# Reading a minibinder interface on an XRE family regulator

The target is a bacterial transcriptional regulator of the XRE family, or possibly one domain of it.

Target sequence: MSEAPSPVKAARGRAGLRQADLAAAVGVSRQTVVSMERGDYAPSVHLAIRIARALDSSVEELFPLPEEQ

Its binding site lies mainly on two helices and their flanking loops, where hydrophobic side chains sit among polar and charged ones. The binder is an 86-residue miniprotein.

Starting binder: SLSPAEKERLDEAIDFAIGRAFKEGKLKDGEPVTIEVRFGPNAPPVPQEVRLSKKEIKAFYRLFLKNYPDEVDEEFVKAFLKFLSQ

Folding the sequences together gives this model.
């Protein structure tokens, strides 16, 4: 079901960060990052912005809306 | 000093404080705004300065609606439509 790589996982990989590294950078548990990349966790909006900044990305890239485009 | 759980609750409180500022028309592209963050209903408000780009403000609205649909009333939607017209 969740076999496609998530945008967060892809961006984290490009940044060369492990899940624990990203978790530490934005102040959450590693498990929170695991759940987020699995699609089982929706971050707070402020956290989403901090994640995007940490990965030198954008909220739109990392957390796209479920649109029919 | 804050635990991971406390940091997540602080982020939620910040979301709500930003949401109030957004409804009041205070968020502008790249401009600092002071928001009042309450960590709990009886906690004193703590001023925080935030600065969001236009793209981040648009992303804020969409994710805020997704995360807190019950907090998005007619006033919130009107504020967003007005923001888009700028």

Initially, the binder's first helix meets target Ser44, Val45 and His46, while its second covers target Val45, Ile49 and Val59. Nothing here is measured in a lab: every structure and every effect is a computer prediction.

Each mutant is built on and compared with the baseline, the best design so far. Replacements are always in the binder.

## Glutamate 12 to valine

Glu12, in the first helix, makes no steady target contact. Can replacing it matter?

Result: Predicted binding is stronger, and Val12 joins the baseline. Valine makes no steady contact either, so the interface offers no direct explanation.

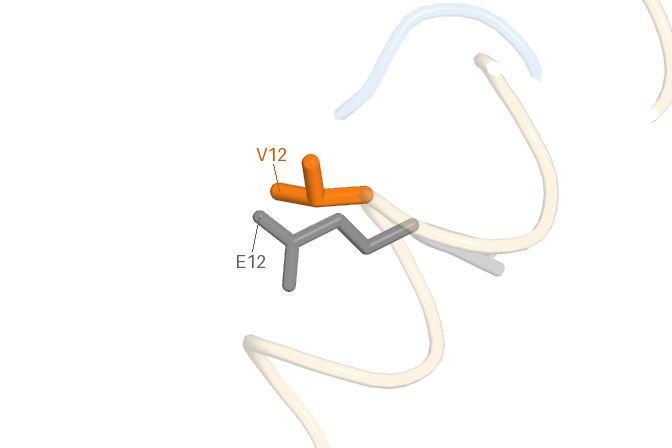
Glutamate 12 to valine, with no target residue nearby; close-ups show old side chains gray, new ones orange and target residues blue. In every panel, a dashed line is a polar contact in that particular model; only those that persist from model to model count as bonds in the text.

## Aspartate 11 to valine

Asp11 initially bonds to target His46 and Arg50, but now only grazes target Ser44, Leu47 and Arg50. Will a hydrophobic residue do?

Result: Predicted binding is much weaker, with no reliable placement of the binder. Valine may suit this partly polar patch poorly, and its branching is awkward in a helix.

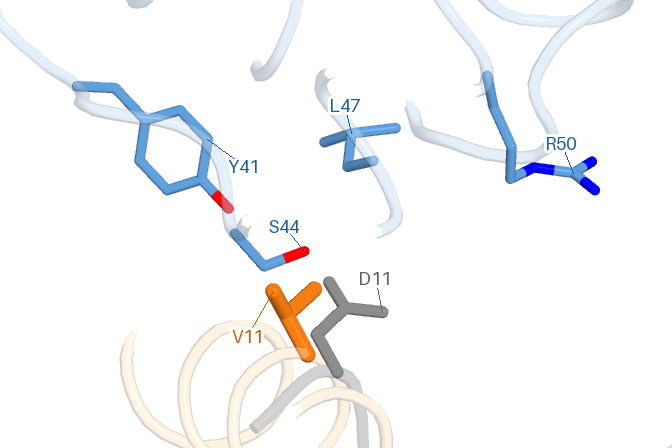
Aspartate 11 to valine, beside target Ser44, Leu47 and Arg50.

## Aspartate 11 to proline, isoleucine 14 to alanine

Asp11 brushes the target, while Ile14, a turn along, rests against target His46. How does the first helix take these replacements?

Result: The pair is computed to be strongly unfavorable, and the complex becomes uncertain. Proline may distort the helix, and alanine offers the histidine less surface; either could be responsible.

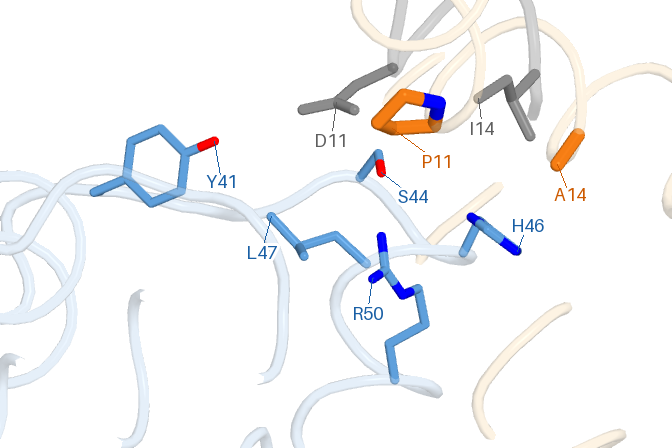
Aspartate 11 to proline and isoleucine 14 to alanine, near target Ser44, His46 and Arg50.

## Arginine 51 to phenylalanine, leucine 52 to valine, serine 53 to aspartate, asparagine 67 to aspartate

In a binder loop, Arg51's backbone hydrogen-bonds to target Arg53, Leu52 contacts target Ile49, and Ser53 has no steady partner. Asn67, in the second helix, skims target Pro43 and Val45. What happens when all four change?

Result: Predicted binding is far weaker, without a dependable binding mode. A reshaped loop or a negative charge at 67 might be the cause.

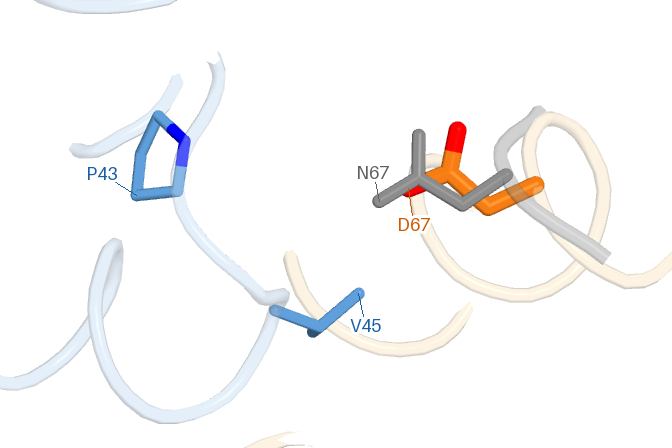
Asparagine 67 to aspartate, beside target Pro43 and Val45.

## Aspartate 11 to serine, isoleucine 18 to lysine

Asp11 lightly touches target Ser44, Leu47 and Arg50, and Ile18 just reaches target His46. How much do such light contacts count?

Result: This mutant is computed to be very unfavorable and cannot be docked confidently. Serine may be too short, or lysine may sit poorly beside the histidine.

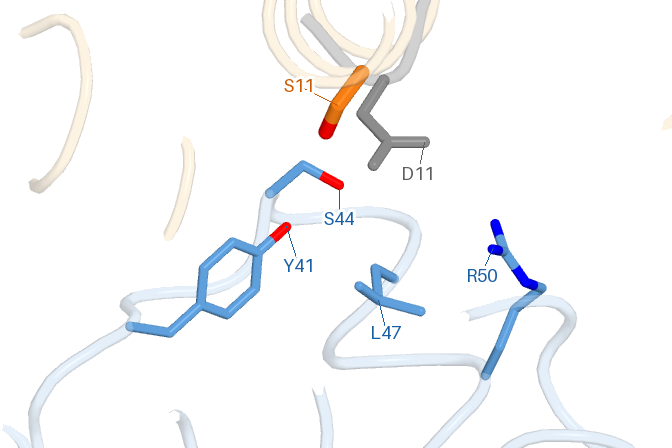
Aspartate 11 to serine, overlaid on the baseline pose near target Ser44, Leu47 and Arg50.

## Aspartate 15 to glutamine, glutamate 56 to valine, phenylalanine 64 to leucine, tyrosine 68 to phenylalanine

Asp15 lies against target Ser44 and Val45 and hydrogen-bonds to the backbone of target Val45 and His46. Glu56 contacts target Ile49 and forms a salt bridge with target Arg53. Phe64 and Tyr68 graze target Val45. Can less charged residues serve?

Result: Predicted binding is much weaker, and no convincing pose emerges. Aspartate is well suited to capping exposed backbone NH groups where a helix begins, so losing it may matter, as may losing the salt bridge.

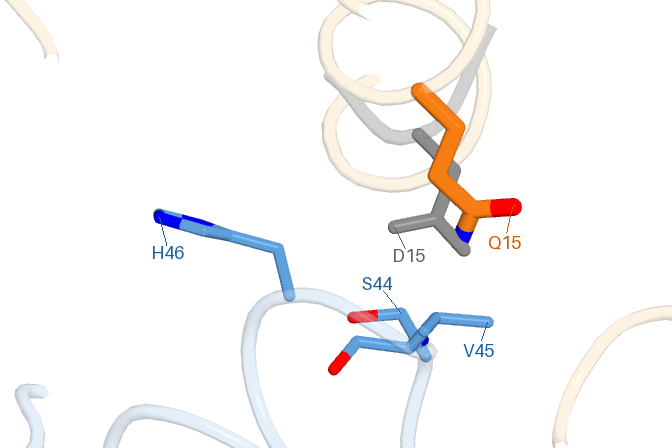
Aspartate 15 to glutamine, overlaid on the baseline pose at target Ser44, Val45 and His46.

## Leucine 10 to isoleucine, glycine 19 to isoleucine

Neither Leu10 nor Gly19, both in the first helix, has a steady target partner. What does isoleucine do here?

Result: The pair is computed to be unfavorable. Neither new residue engages the target, so the cost may lie in the binder's own packing.

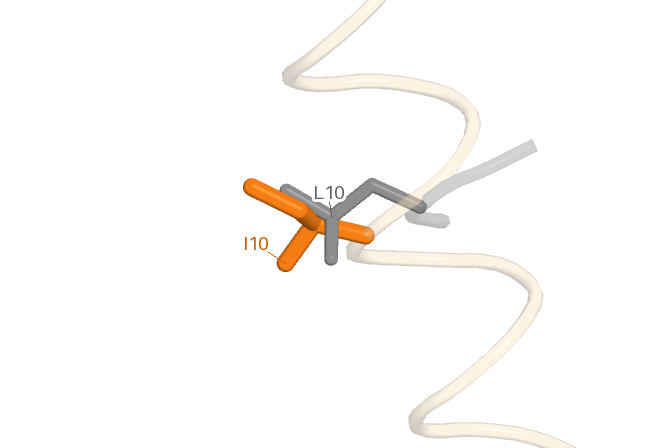
Leucine 10 to isoleucine, with no target residue close enough to draw.

## Isoleucine 14 to arginine, asparagine 67 to glutamine

Ile14 leans on target His46, and Asn67 brushes target Pro43 and Val45. What do longer polar side chains bring?

Result: Predicted binding is weaker. Gln67 hydrogen-bonds to the backbone of target Pro43, and Arg14 keeps the histidine contact but approaches target Arg50. Repulsion between those positive charges may outweigh the new bond.

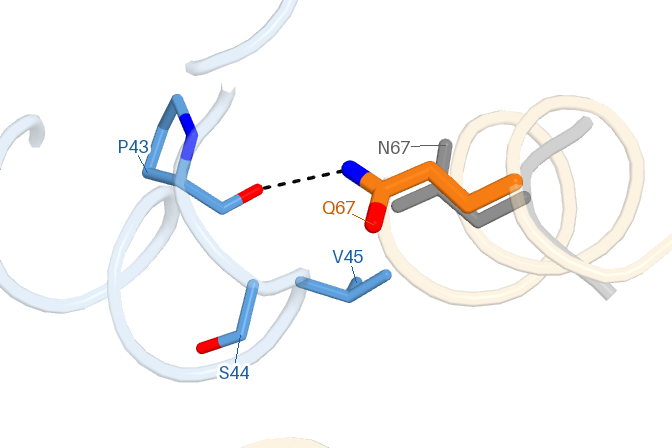
Asparagine 67 to glutamine, beside target Pro43, Ser44 and Val45.

## Aspartate 15 to phenylalanine, phenylalanine 60 to valine

Asp15 bonds to the target backbone at Val45 and His46, while Phe60, in the second helix, covers target Val45. Can one position gain a ring as the other loses one?

Result: Predicted binding is far weaker, leaving the binder's position unresolved. Phenylalanine cannot accept aspartate's hydrogen bonds, and valine may leave a gap; both could contribute.

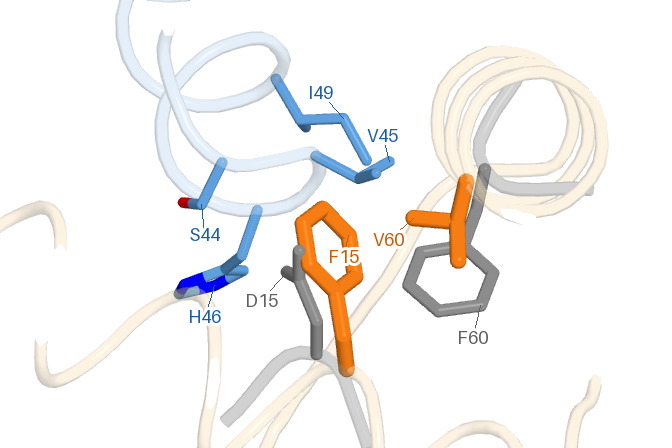
Aspartate 15 to phenylalanine and phenylalanine 60 to valine, overlaid on the baseline pose near target Val45, His46 and Ile49.

## Aspartate 15 to glutamine, glutamate 56 to arginine

Asp15 caps the target helix at Val45 and His46, and Glu56 pairs with target Arg53. How does this combination fare?

Result: It is computed to be highly unfavorable, with no trustworthy arrangement. Arg56 would face a like charge, and glutamine may fit the capping position poorly.

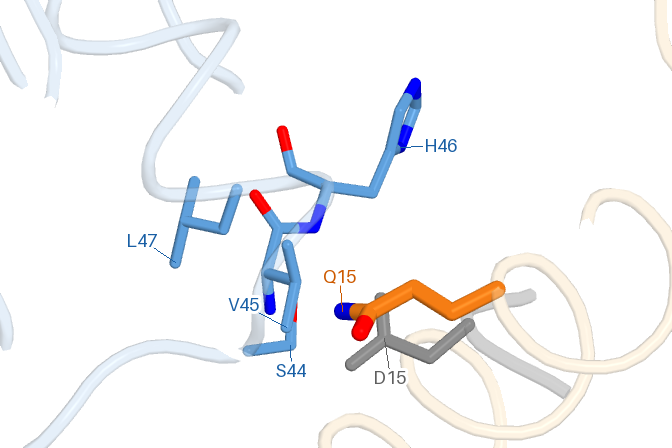
Aspartate 15 to glutamine, overlaid on the baseline pose near target Ser44, Val45 and His46.

## Phenylalanine 39 to proline, glutamate 56 to aspartate

Phe39, in a loop, has no steady target contact; Glu56 meets target Ile49 and Arg53. Is one acid as good as another?

Result: The mutant's predicted binding is weaker. Asp56 retains both the packing and the salt bridge, and Pro39 stays clear, so the contacts do not explain it. Shorter reach at 56 is one possibility.

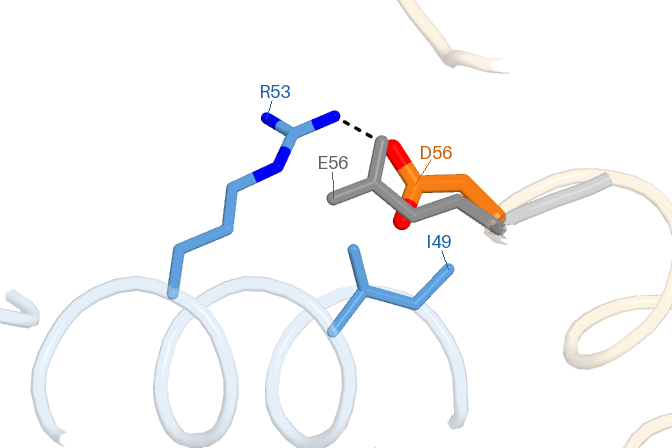
Glutamate 56 to aspartate, beside target Ile49 and Arg53.

## Arginine 51 to glutamine, leucine 63 to isoleucine

Arg51 bonds through its backbone to target Arg53, and Leu63, in the second helix, spans target Val45 and Val59. Does side-chain shape matter?

Result: These replacements are computed to be unfavorable. Gln51 preserves the backbone bond, but Ile63 loses target Val59 while keeping Val45. Branching nearer the backbone probably covers this hydrophobic patch less well.

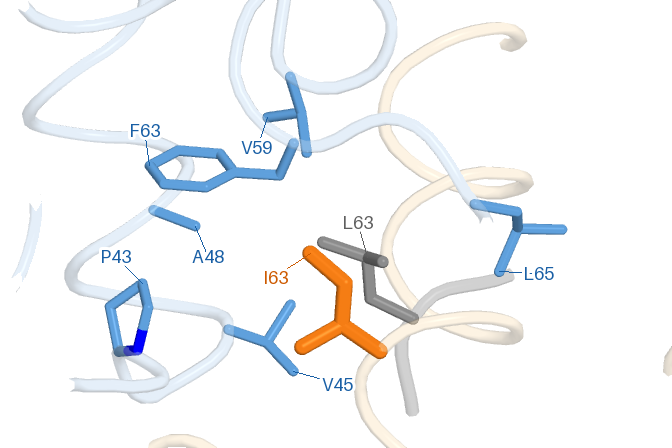
Leucine 63 to isoleucine, among target Val45, Ala48, Val59 and Phe63.

## Serine 53 to aspartate

Binder Ser53 sits in a loop without a steady target partner. What does a negative charge do there?

Result: Predicted binding is essentially unchanged, and the baseline keeps serine. Asp53 also finds no partner. This suggests that the other replacements drove the loss in the earlier mutant containing it.

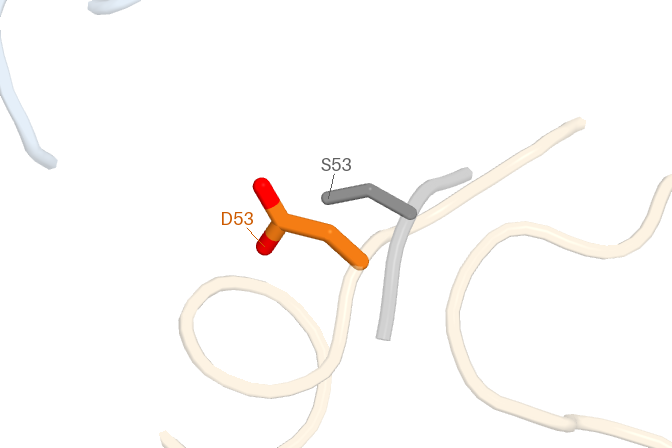
Serine 53 to aspartate, with no target residue in range.

## Aspartate 11 to tyrosine, phenylalanine 22 to leucine, glutamate 56 to aspartate, tyrosine 68 to phenylalanine

Asp11 skims target Ser44, Leu47 and Arg50, while Phe22 has no steady contact. Glu56 engages target Ile49 and Arg53, and Tyr68 grazes target Val45. How do these four replacements combine?

Result: Predicted binding is much weaker, with no credible docking. Tyrosine may crowd position 11, though the other replacements could share the blame.

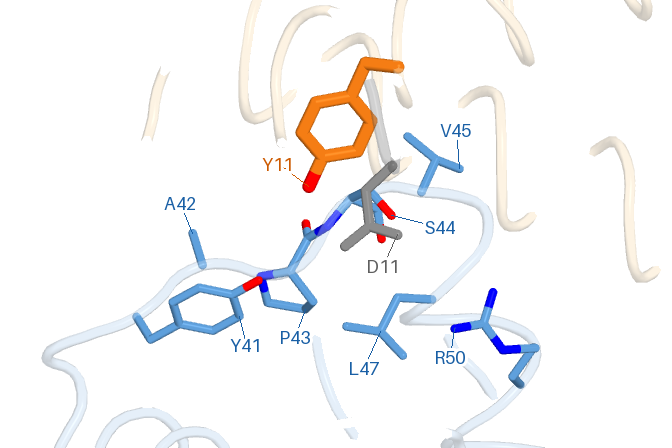
Aspartate 11 to tyrosine, overlaid on the baseline pose near target Tyr41, Ser44, Leu47 and Arg50.

## Aspartate 11 to glutamine, lysine 66 to tyrosine

Asp11 touches target Ser44, Leu47 and Arg50 only lightly, and Lys66, in the second helix, has no steady contact. What follows when both charges go?

Result: Predicted binding is much stronger, and both replacements enter the baseline. Tyr66 lies against target Leu65 and Pro66, while Gln11 brushes target Val28, Ser44 and Leu47. Binder Glu8 gains contact with target Tyr41, and binder Arg62 leaves target Leu65. The ring's new hydrophobic contact plausibly helps, but neither replacement is tested alone.

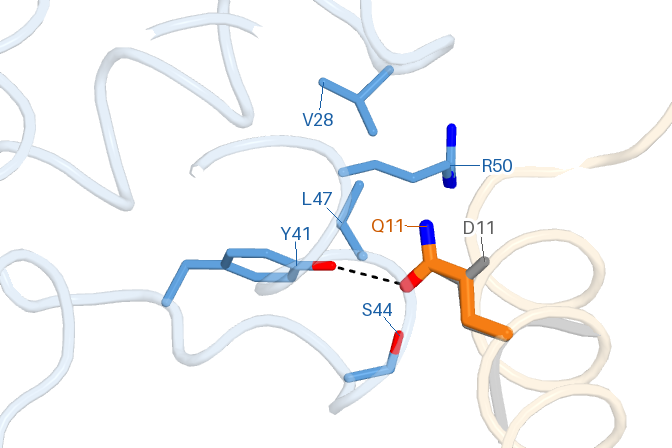
Aspartate 11 to glutamine, near target Val28, Ser44 and Leu47.

## Glutamate 8 to asparagine, aspartate 15 to tyrosine, tyrosine 66 to aspartate, asparagine 67 to arginine

Glu8 hydrogen-bonds to target Tyr41, and Asp15 to the target backbone at Val45 and His46. Tyr66 covers target Leu65 and Pro66, and Asn67 rests on target Val45. What comes of changing both helices?

Result: The combination is computed to be strongly unfavorable, and the model cannot settle on a pose. Losing the aspartate cap and putting a charge against a hydrophobic patch are both plausible causes.

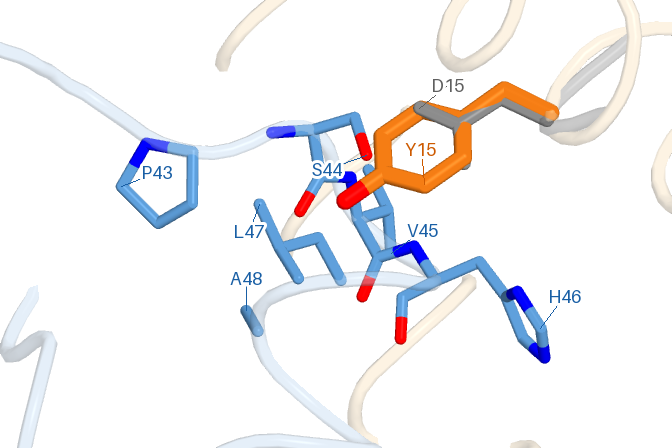
Aspartate 15 to tyrosine, overlaid on the baseline pose near target Ser44, Val45 and His46.

## Phenylalanine 39 to proline, arginine 51 to serine, leucine 63 to methionine, asparagine 67 to arginine

Phe39 has no steady partner, and Arg51's backbone bonds to target Arg53. Leu63 contacts target Val45, Val59 and Leu65; Asn67 contacts target Val45. How does this set fare?

Result: Predicted binding is stronger, and all four are carried forward. Met63 reaches target Val45, Ala48, Val59 and Phe63, and Arg67 hydrogen-bonds to the backbone of target Ala42 and Pro43. Ser51 keeps the backbone bond, Pro39 stays clear, and binder Glu8 stops packing against target Tyr41. Flexible methionine and far-reaching arginine probably fit better, though their shares cannot be separated.

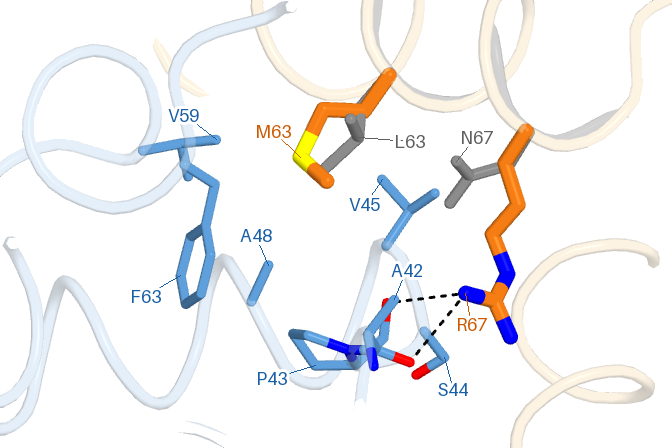
Leucine 63 to methionine and asparagine 67 to arginine, near target Ala42, Pro43, Val45, Ala48, Val59 and Phe63.

## Glutamine 11 to valine, asparagine 42 to glycine

Gln11 now hydrogen-bonds to target Ser44, while binder Asn42, in a loop, has no steady contact. How does this baseline respond?

Result: Predicted binding is much weaker. Val11 touches target Ser44 without the hydrogen bond, Gly42 makes no steady contact, and binder Met63 loses target Phe63. Valine's earlier loss on its own makes it the likelier cause.

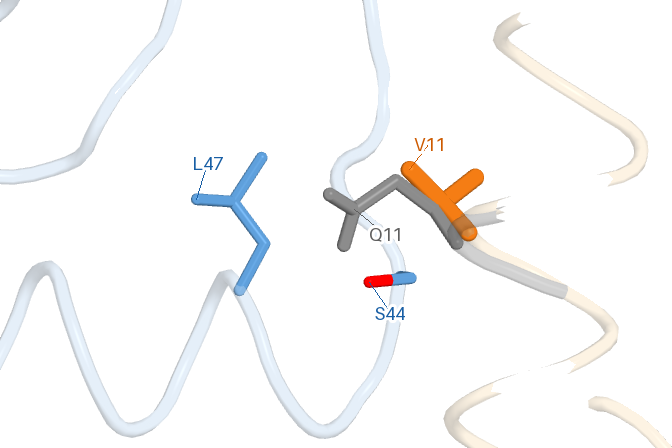
Glutamine 11 to valine, beside target Ser44 and Leu47.

## What this target wants from a binder

The best design carries Gln11, Val12, Pro39, Ser51, Met63, Tyr66 and Arg67. Its modelled interface is confident, and its predicted binding is much stronger than the starting binder's.

Final binder: SLSPAEKERLQVAIDFAIGRAFKEGKLKDGEPVTIEVRPGPNAPPVPQEVSLSKKEIKAFYRMFLYRYPDEVDEEFVKAFLKFLSQ

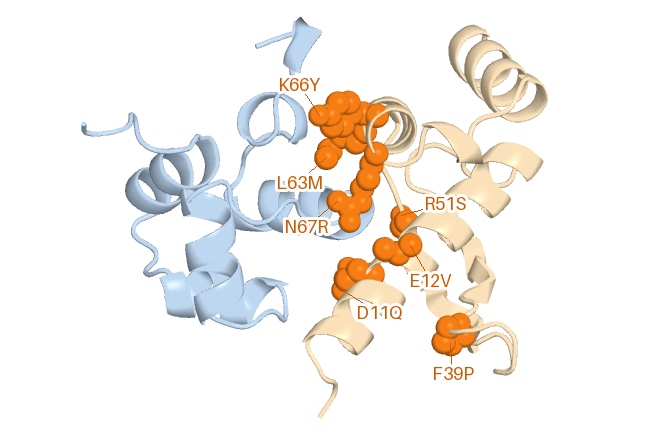
The final complex, with the target pale blue, the binder pale orange and side chains changed from the start as orange spheres.

On the binder's first helix, the predictions favor Asp15 capping the target backbone at Val45 and His46, Gln11 bonding to target Ser44, and hydrophobic Ile14 and Ile18 against target His46. Every mutant lacking Asp15 fares much worse, although each carries other replacements.

On the second helix, they favor hydrophobic coverage: Phe60 over target Val45 and Ile49, flexible Met63 reaching target Ala48, Val59 and Phe63, and aromatic Tyr66 on target Leu65 and Pro66. Around these, Glu56 pairs with target Arg53, and Arg67 bonds to the target backbone at Ala42 and Pro43. Binder position 51 bonds through its backbone, leaving some freedom in its side chain.

The predictions argue against valine at binder position 11. With less certainty, since the replacements come in groups, they also discourage proline, serine or tyrosine there, isoleucine at 63, shortening Glu56, and positive charges facing target Arg50 or Arg53.